Interviewer: The target is a STAS domain-containing protein from Chromatiaceae.

Target sequence: MTTGAAQSSSEGRIVLGGELSICTAAETFARLRGEIEGIAVCDLDLSGICEMDSAGLQLLLWLRQTCEAQGTPFRLIAHSDAVAEVVRLLQLTQHLGMVSDHSAEEQSA

Starting minibinder: SSSSSSEAAARLLLKLYRTEMENFRRLVRRAEENGDEEKVEALEEILEYLEELASELQDEGGELKLSPLDVEEFIRKGFAYFDEIIEAL

Here is the predicted structure of the unmutated complex.
Amino acid sequence: MTTGAAQSSSEGRIVLGGELSICTAAETFARLRGEIEGIAVCDLDLSGICEMDSAGLQLLLWLRQTCEAQGTPFRLIAHSDAVAEVVRLLQLTQHLGMVSDHSAEEQSA
Amino acid sequence: SSSSSSEAAARLLLKLYRTEMENFRRLVRRAEENGDEEKVEALEEILEYLEELASELQDEGGELKLSPLDVEEFIRKGFAYFDEIIEAL
């Protein structure tokens, strides 16, 4: 049951579709910011994504980093063939110490 | 090999920036049609930055020139502008 969990998705599953690009970046960022609050796991489903650009990549990197910072496991559970190369790039960058300049200053070692 | 994976990553990065540049051109055209001059200027500035990043990924002959370490640095540069991009939209 999803009672008491995130209101916008069941069981921590986040589904994105269409273009994940600069054209949709602001709307997607605002949605993701709300959906990751208090979830136990981020299960990201990209099977409906048909196109990505570098802004889309930055959104995924931001999402992963934010989940890591709040201690939420980040799991890509599905993706389309159209974004398989981007998923590979995301995995190659998993060791980057990327934090938001606005929120990371108070996080010291 | 790591060399093959590094070249694939760099080619993908270039493709992603080129795709973003095409998408920005659509956004600029849309803002122009709406008469939103401030948005046009903000979007064109970002497009110029993307063009500079893409040009750093290849030499004058169009060949990739970045190592795997440079690919990660270029991704970090894009991330540093993330808030500015969102604000412009």

Designer: Every structure and change in binding here is computed, not measured.

Interviewer: The first trial is P68W, in the binder's third helix, where proline has no steady target contact. Does it strengthen, weaken or preserve binding?

Designer: Strengthens, by this estimate, making it the incumbent. W68 rests against target L92 and L96. That contact may help, as may removing a proline from a helix.

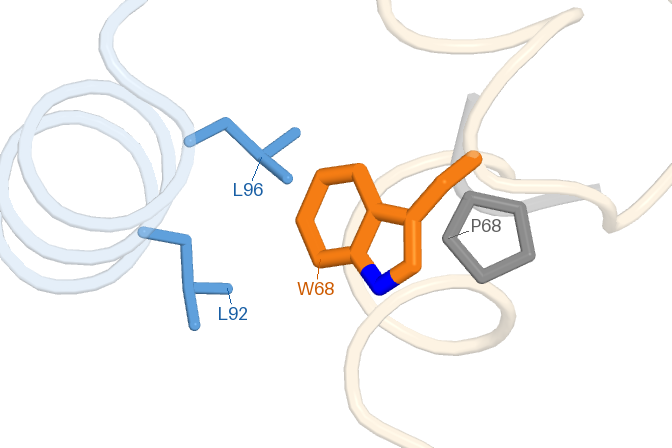
P68W beside target L92 and L96, with the old side chain gray, the new orange and the target blue. Here and below, any dashes link polar atoms that lie close in one sampled model; some don't hold up in repeat predictions, and the text doesn't count them.

Interviewer: In the first helix, K15 grazes target E85 and R26 forms a salt bridge with E19. How would binding shift with K15L and R26Q?

Designer: It would likely weaken greatly, and no reliable complex emerges. Losing positive charges near target acids may be responsible.

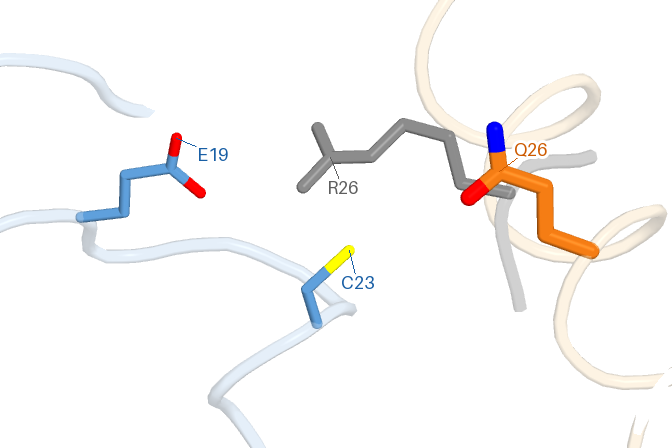
R26Q with target E19 and C23.

Interviewer: N23 touches target C23 and hydrogen-bonds to D53. Does N23R improve binding, or is it a liability?

Designer: A predicted liability. Arginine forms salt bridges with target E19 and E51 and contacts S21, I22 and C23, but these perhaps cannot replace asparagine's short hydrogen bond.

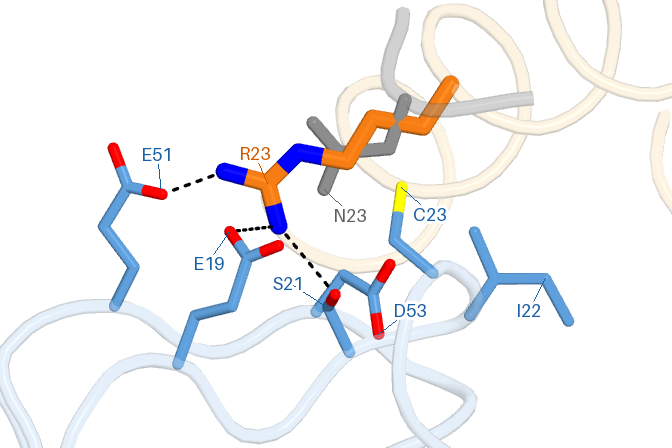
N23R with target E19, E51 and D53.

Interviewer: Next come L16M, Y17I, E72K and F79M. L16 meets target D53, S54, L57 and V86; Y17 meets S54; E72 has no steady partner; F79 lies against Q58, L61, W62 and Q65. Is this a weaker or stronger partner?

Designer: Much weaker, it appears. M16 keeps leucine's contacts, I17 and K72 only brush the target, and M79 retains just L61. Losing the aromatic rings is a plausible cause.

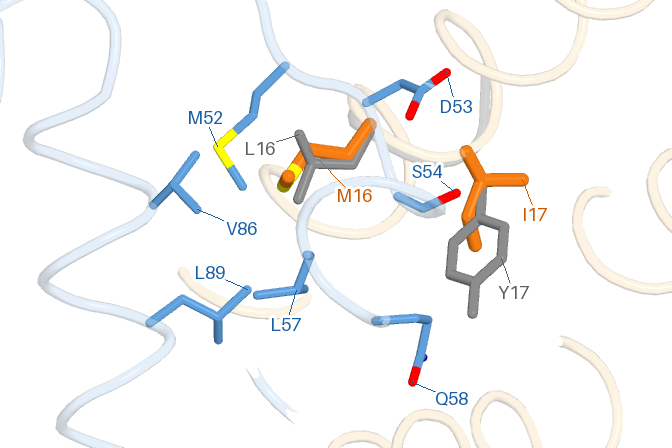
L16M and Y17I near target D53, S54 and L57.

Interviewer: L12 sits against target E85, V86 and L89. What is your estimate for L12M with N23R?

Designer: Far weaker predicted binding. M12 adds target L90 and R23 pairs with E51 and D53, but binder L16 loses target L57. The longer side chains may unsettle the first helix.

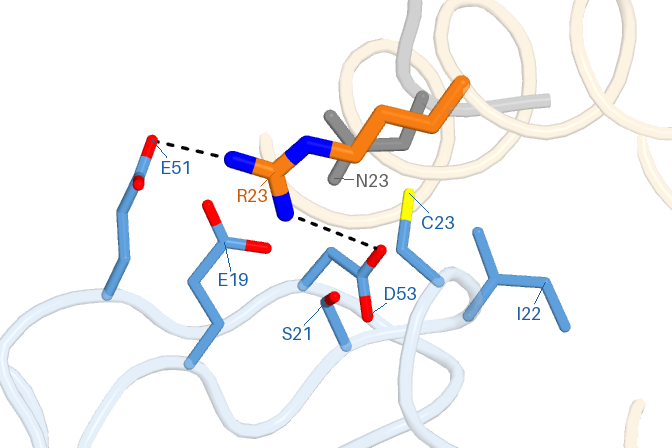
N23R with target C23, E51 and D53.

Interviewer: F82 nestles among target F29, Q58, L59 and W62, and L16 reaches L57 and V86. How would binding shift with L16K and F82I?

Designer: It would probably fall sharply, with no dependable placement. A charge near hydrophobic residues and a lost ring could both hurt.

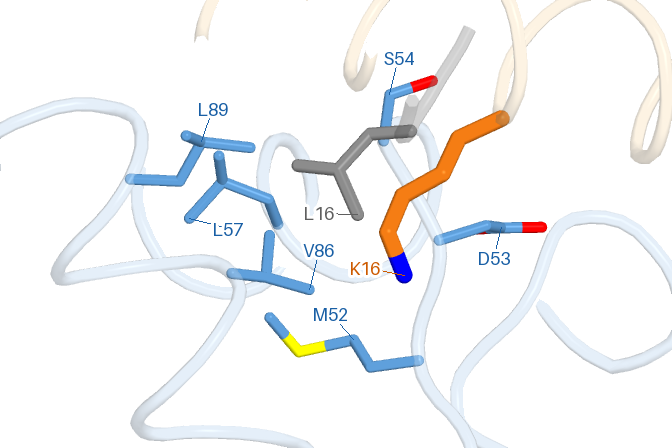
L16K near target D53, L57 and V86.

Interviewer: Take S2E, in a loop without steady contact, with L12M, L16R and R26F, which alter the target V86 contacts and the E19 salt bridge. Improvement or liability?

Designer: A severe predicted liability, leaving the binding position uncertain. Arginine may suit leucine's site poorly, though no edit is isolated.

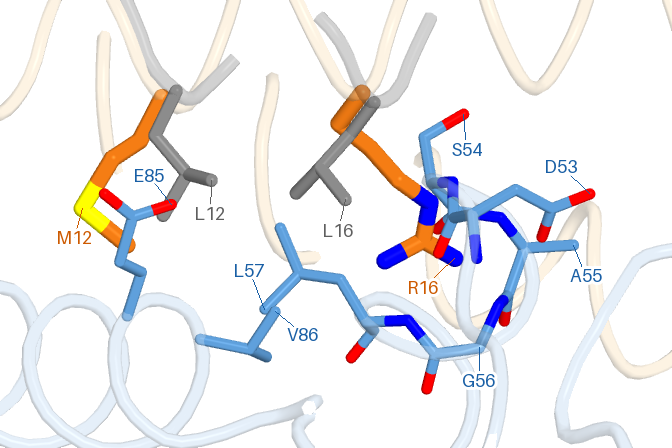
L16R and L12M, overlaid on the earlier pose, near target L57, E85 and V86.

Interviewer: F24 touches target I22, and F79 covers L61 and W62. Is the F24K, F79T variant weaker or stronger?

Designer: Much weaker, it appears, without a credible docked structure. Both swaps put polar groups against hydrophobic surface, which probably costs packing.

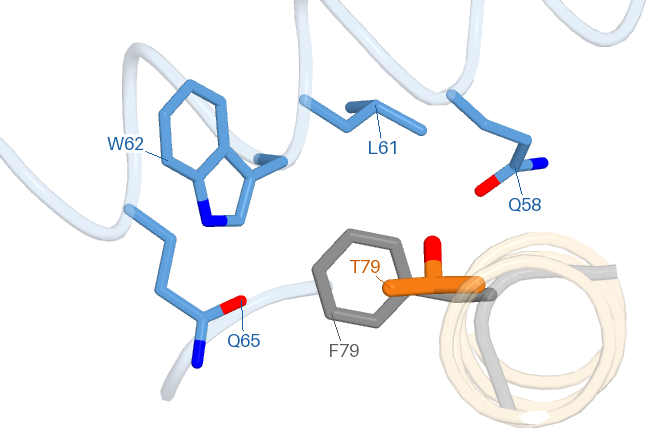
F79T, overlaid on the earlier pose, with target Q58, L61, W62 and Q65.

Interviewer: Does L12M alone, against target E85, V86 and L89, strengthen, weaken or preserve binding?

Designer: Weakens, by this estimate. Methionine again reaches target L90, while binder L13, L16 and W68 lose target L89, L57 and L92 respectively. Branched leucine may seat the helix better.

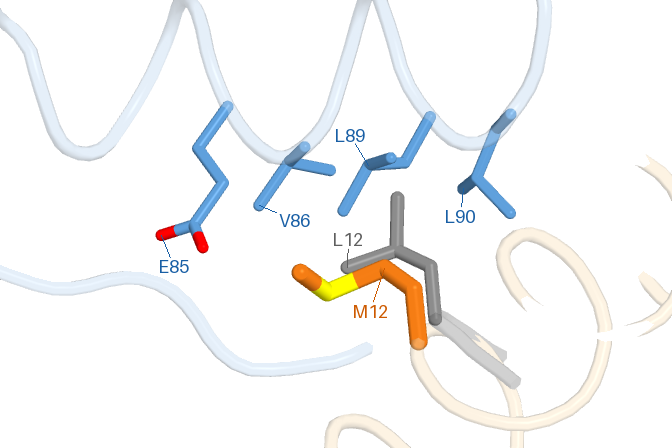
L12M with target E85, V86, L89 and L90.

Interviewer: S2 has no steady contact, A9 skims target L89, L16 meets L57, and F82 meets F29. How would binding shift with S2L, A9P, L16F and F82L?

Designer: It would likely drop steeply; no convincing complex forms. Proline could disrupt the first helix, and the size changes could spoil the fit.

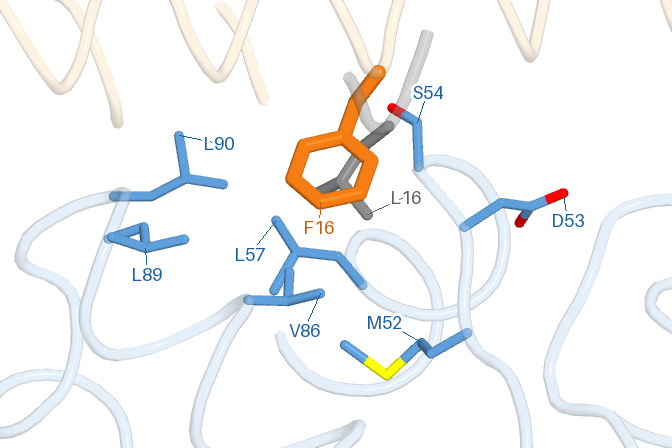
L16F near target L57, V86 and L89.

Interviewer: E20 touches target I22 and hydrogen-bonds to S54 and the A55 backbone, close to negatively charged D53. Does E20D help or hurt, combined with F82L beside target W62?

Designer: It is predicted to hurt badly, with no trustworthy pose. Aspartate keeps the charge with less reach, and leucine may underfill phenylalanine's site.

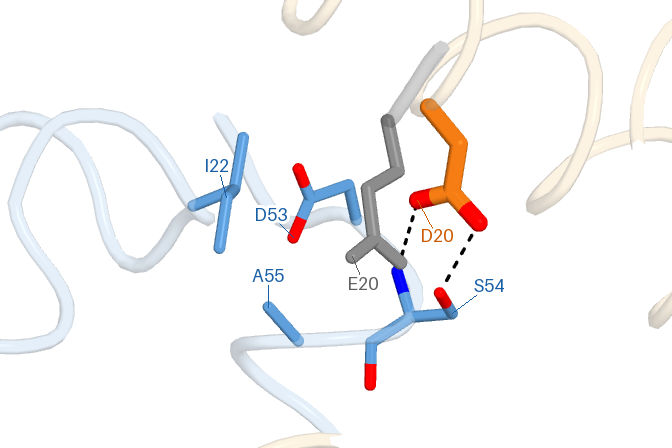
E20D with target I22, D53, S54 and A55.

Interviewer: Now R26N, E72R, I75L and R76F. R26 pairs with target E19, I75 grazes Q58 and L61 among others, and E72 and R76 lack steady partners. Weaker or stronger?

Designer: Far weaker, it appears. R72 hydrogen-bonds to the target's Q91 backbone, L75 meets L57 and L61, and F76 brushes Q65 and H95. Losing the salt bridge and binder contacts at L13, L16 and W68 may outweigh that.

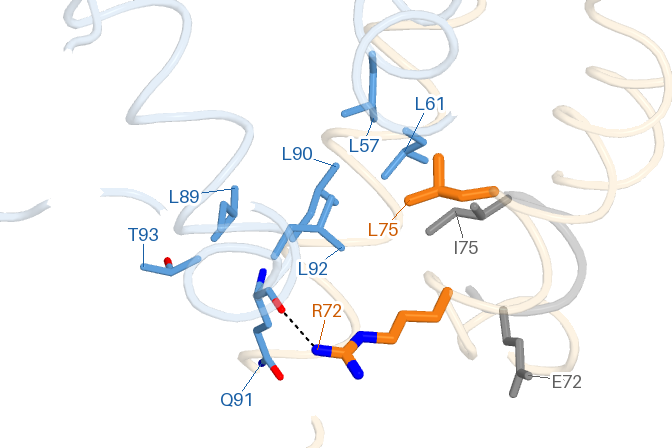
I75L and E72R near target L57, L61 and Q91.

Interviewer: L16 and E20 meet target S54, L27 meets I22 and C23, and F79 meets W62. What is your estimate for L16Y, E20I, L27F and F79L?

Designer: Greatly weakened binding, by this estimate, and no settled arrangement. With so many contacts altered, the cause is unclear.

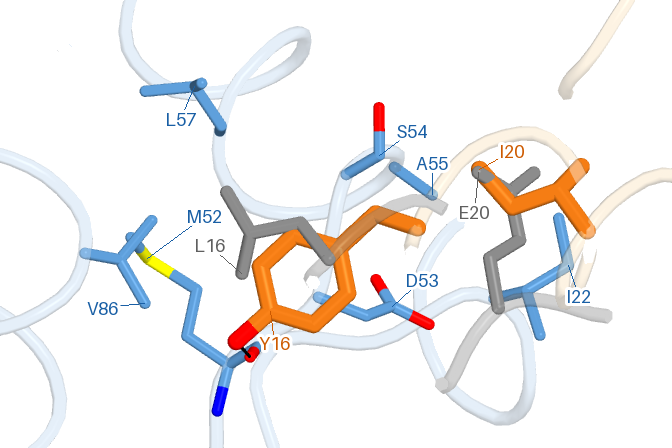
L16Y and E20I near target I22, D53 and S54.

Interviewer: I86 touches target A25 and F29, F82 also meets F29, and E20 and L27 meet I22. How would binding shift with E20R, L27A, F82M and I86L?

Designer: It would probably weaken drastically; the binder cannot be placed reliably. Arginine may crowd its site while alanine and methionine give up packing.

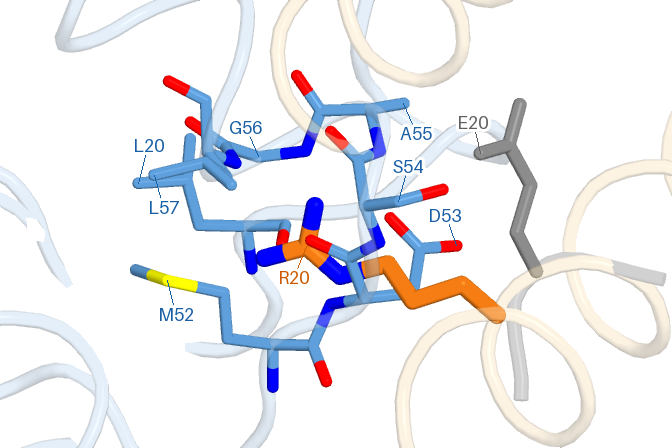
E20R, overlaid on the earlier pose, near target D53, S54 and A55.

Interviewer: Consider E20N, F24L, E41K and G78D. E20 lies by target D53, F24 touches I22, G78 grazes Q58, and E41, in the second helix, has no steady contact. Improvement or liability?

Designer: A predicted improvement, so all these edits join the incumbent. N20 keeps the hydrogen bond to target S54, L24 still touches I22, D78 presses against Q58, and K41 stays clear. Relieving repulsion with D53 may help, but no single edit can be credited.

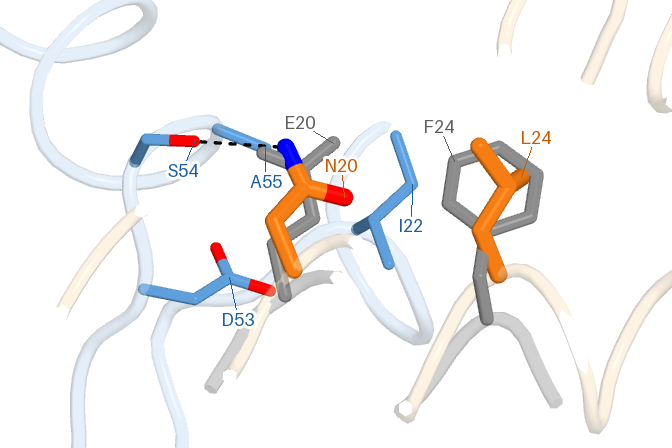
E20N and F24L with target I22, D53 and S54.

Interviewer: N20 hydrogen-bonds to target S54, and I86 meets A25 and F29. Is the N20L, I86M variant weaker or stronger?

Designer: Weaker, it appears. L20 touches target I22, D53 and S54, and M86 trades F29 for A26. Leucine's side chain cannot hydrogen-bond, which may explain it.

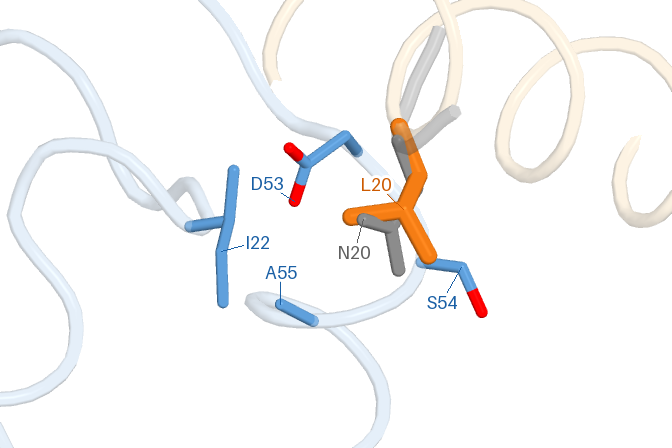
N20L with target I22, D53 and S54.

Interviewer: Does I86M alone, beside target A25 and F29, strengthen, weaken or preserve binding?

Designer: Roughly preserves it, by this estimate, so the incumbent stays. Methionine makes the same contacts, which points to N20L as the previous trial's problem.

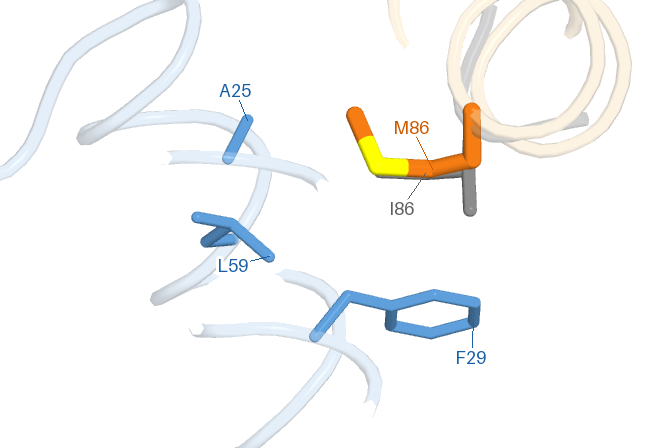
I86M with target A25, F29 and L59.

Interviewer: W68 rests on target L92 and L96. How would binding shift with W68R and I86M, the latter again beside F29?

Designer: It would probably strengthen, and both edits are kept. R68 has no steady target contact, M86 holds A25 and F29, and binder I75 gains a backbone hydrogen bond with target Q58. Since I86M alone is neutral, W68R likely drives the gain, though its contacts don't explain why. Both tryptophan and arginine may suit this helix better than proline.

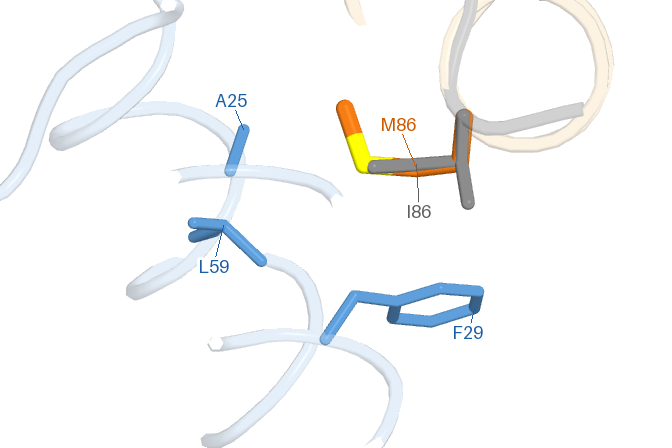
I86M with target A25, F29 and L59.

Interviewer: Which design is best overall?

Designer: That one, predicted to bind far better than the start, with a confidently modelled interface. It carries E20N, F24L, E41K, P68R, G78D and I86M.

Final sequence: SSSSSSEAAARLLLKLYRTNMENLRRLVRRAEENGDEEKVKALEEILEYLEELASELQDEGGELKLSRLDVEEFIRKDFAYFDEIMEAL

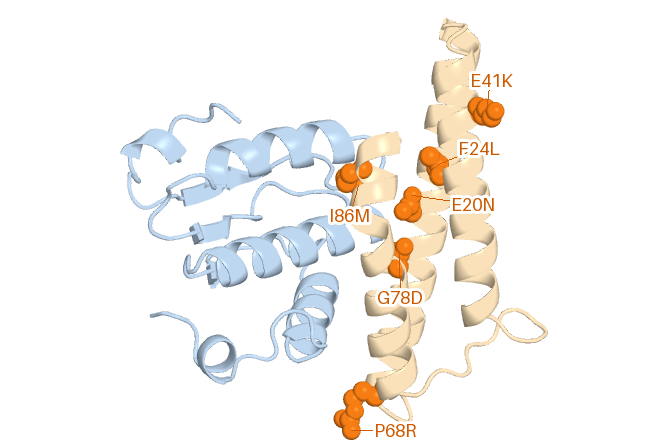
The final complex, target pale blue and binder pale orange, with changed side chains as orange spheres.

Interviewer: What does this target want from a binder?

Designer: The predictions favor hydrophobic packing from two helices around a few polar contacts. On the first helix, they favor L12 against target L89, L16 against V86, and L24 and L27 against I22, with small, neutral N20 and N23 hydrogen-bonding to target S54 and D53. On the third, they favor F79 and F82 around target Q58 and W62, and isoleucine or methionine at 86 against F29. Position 68 needs no steady contact.

They disfavor methionine at 12, arginine at 23 and probably leucine at 20. Replacing binder L16, R26, F79 or F82 always accompanies a large predicted loss, but only alongside other edits, so the case for keeping each is less certain.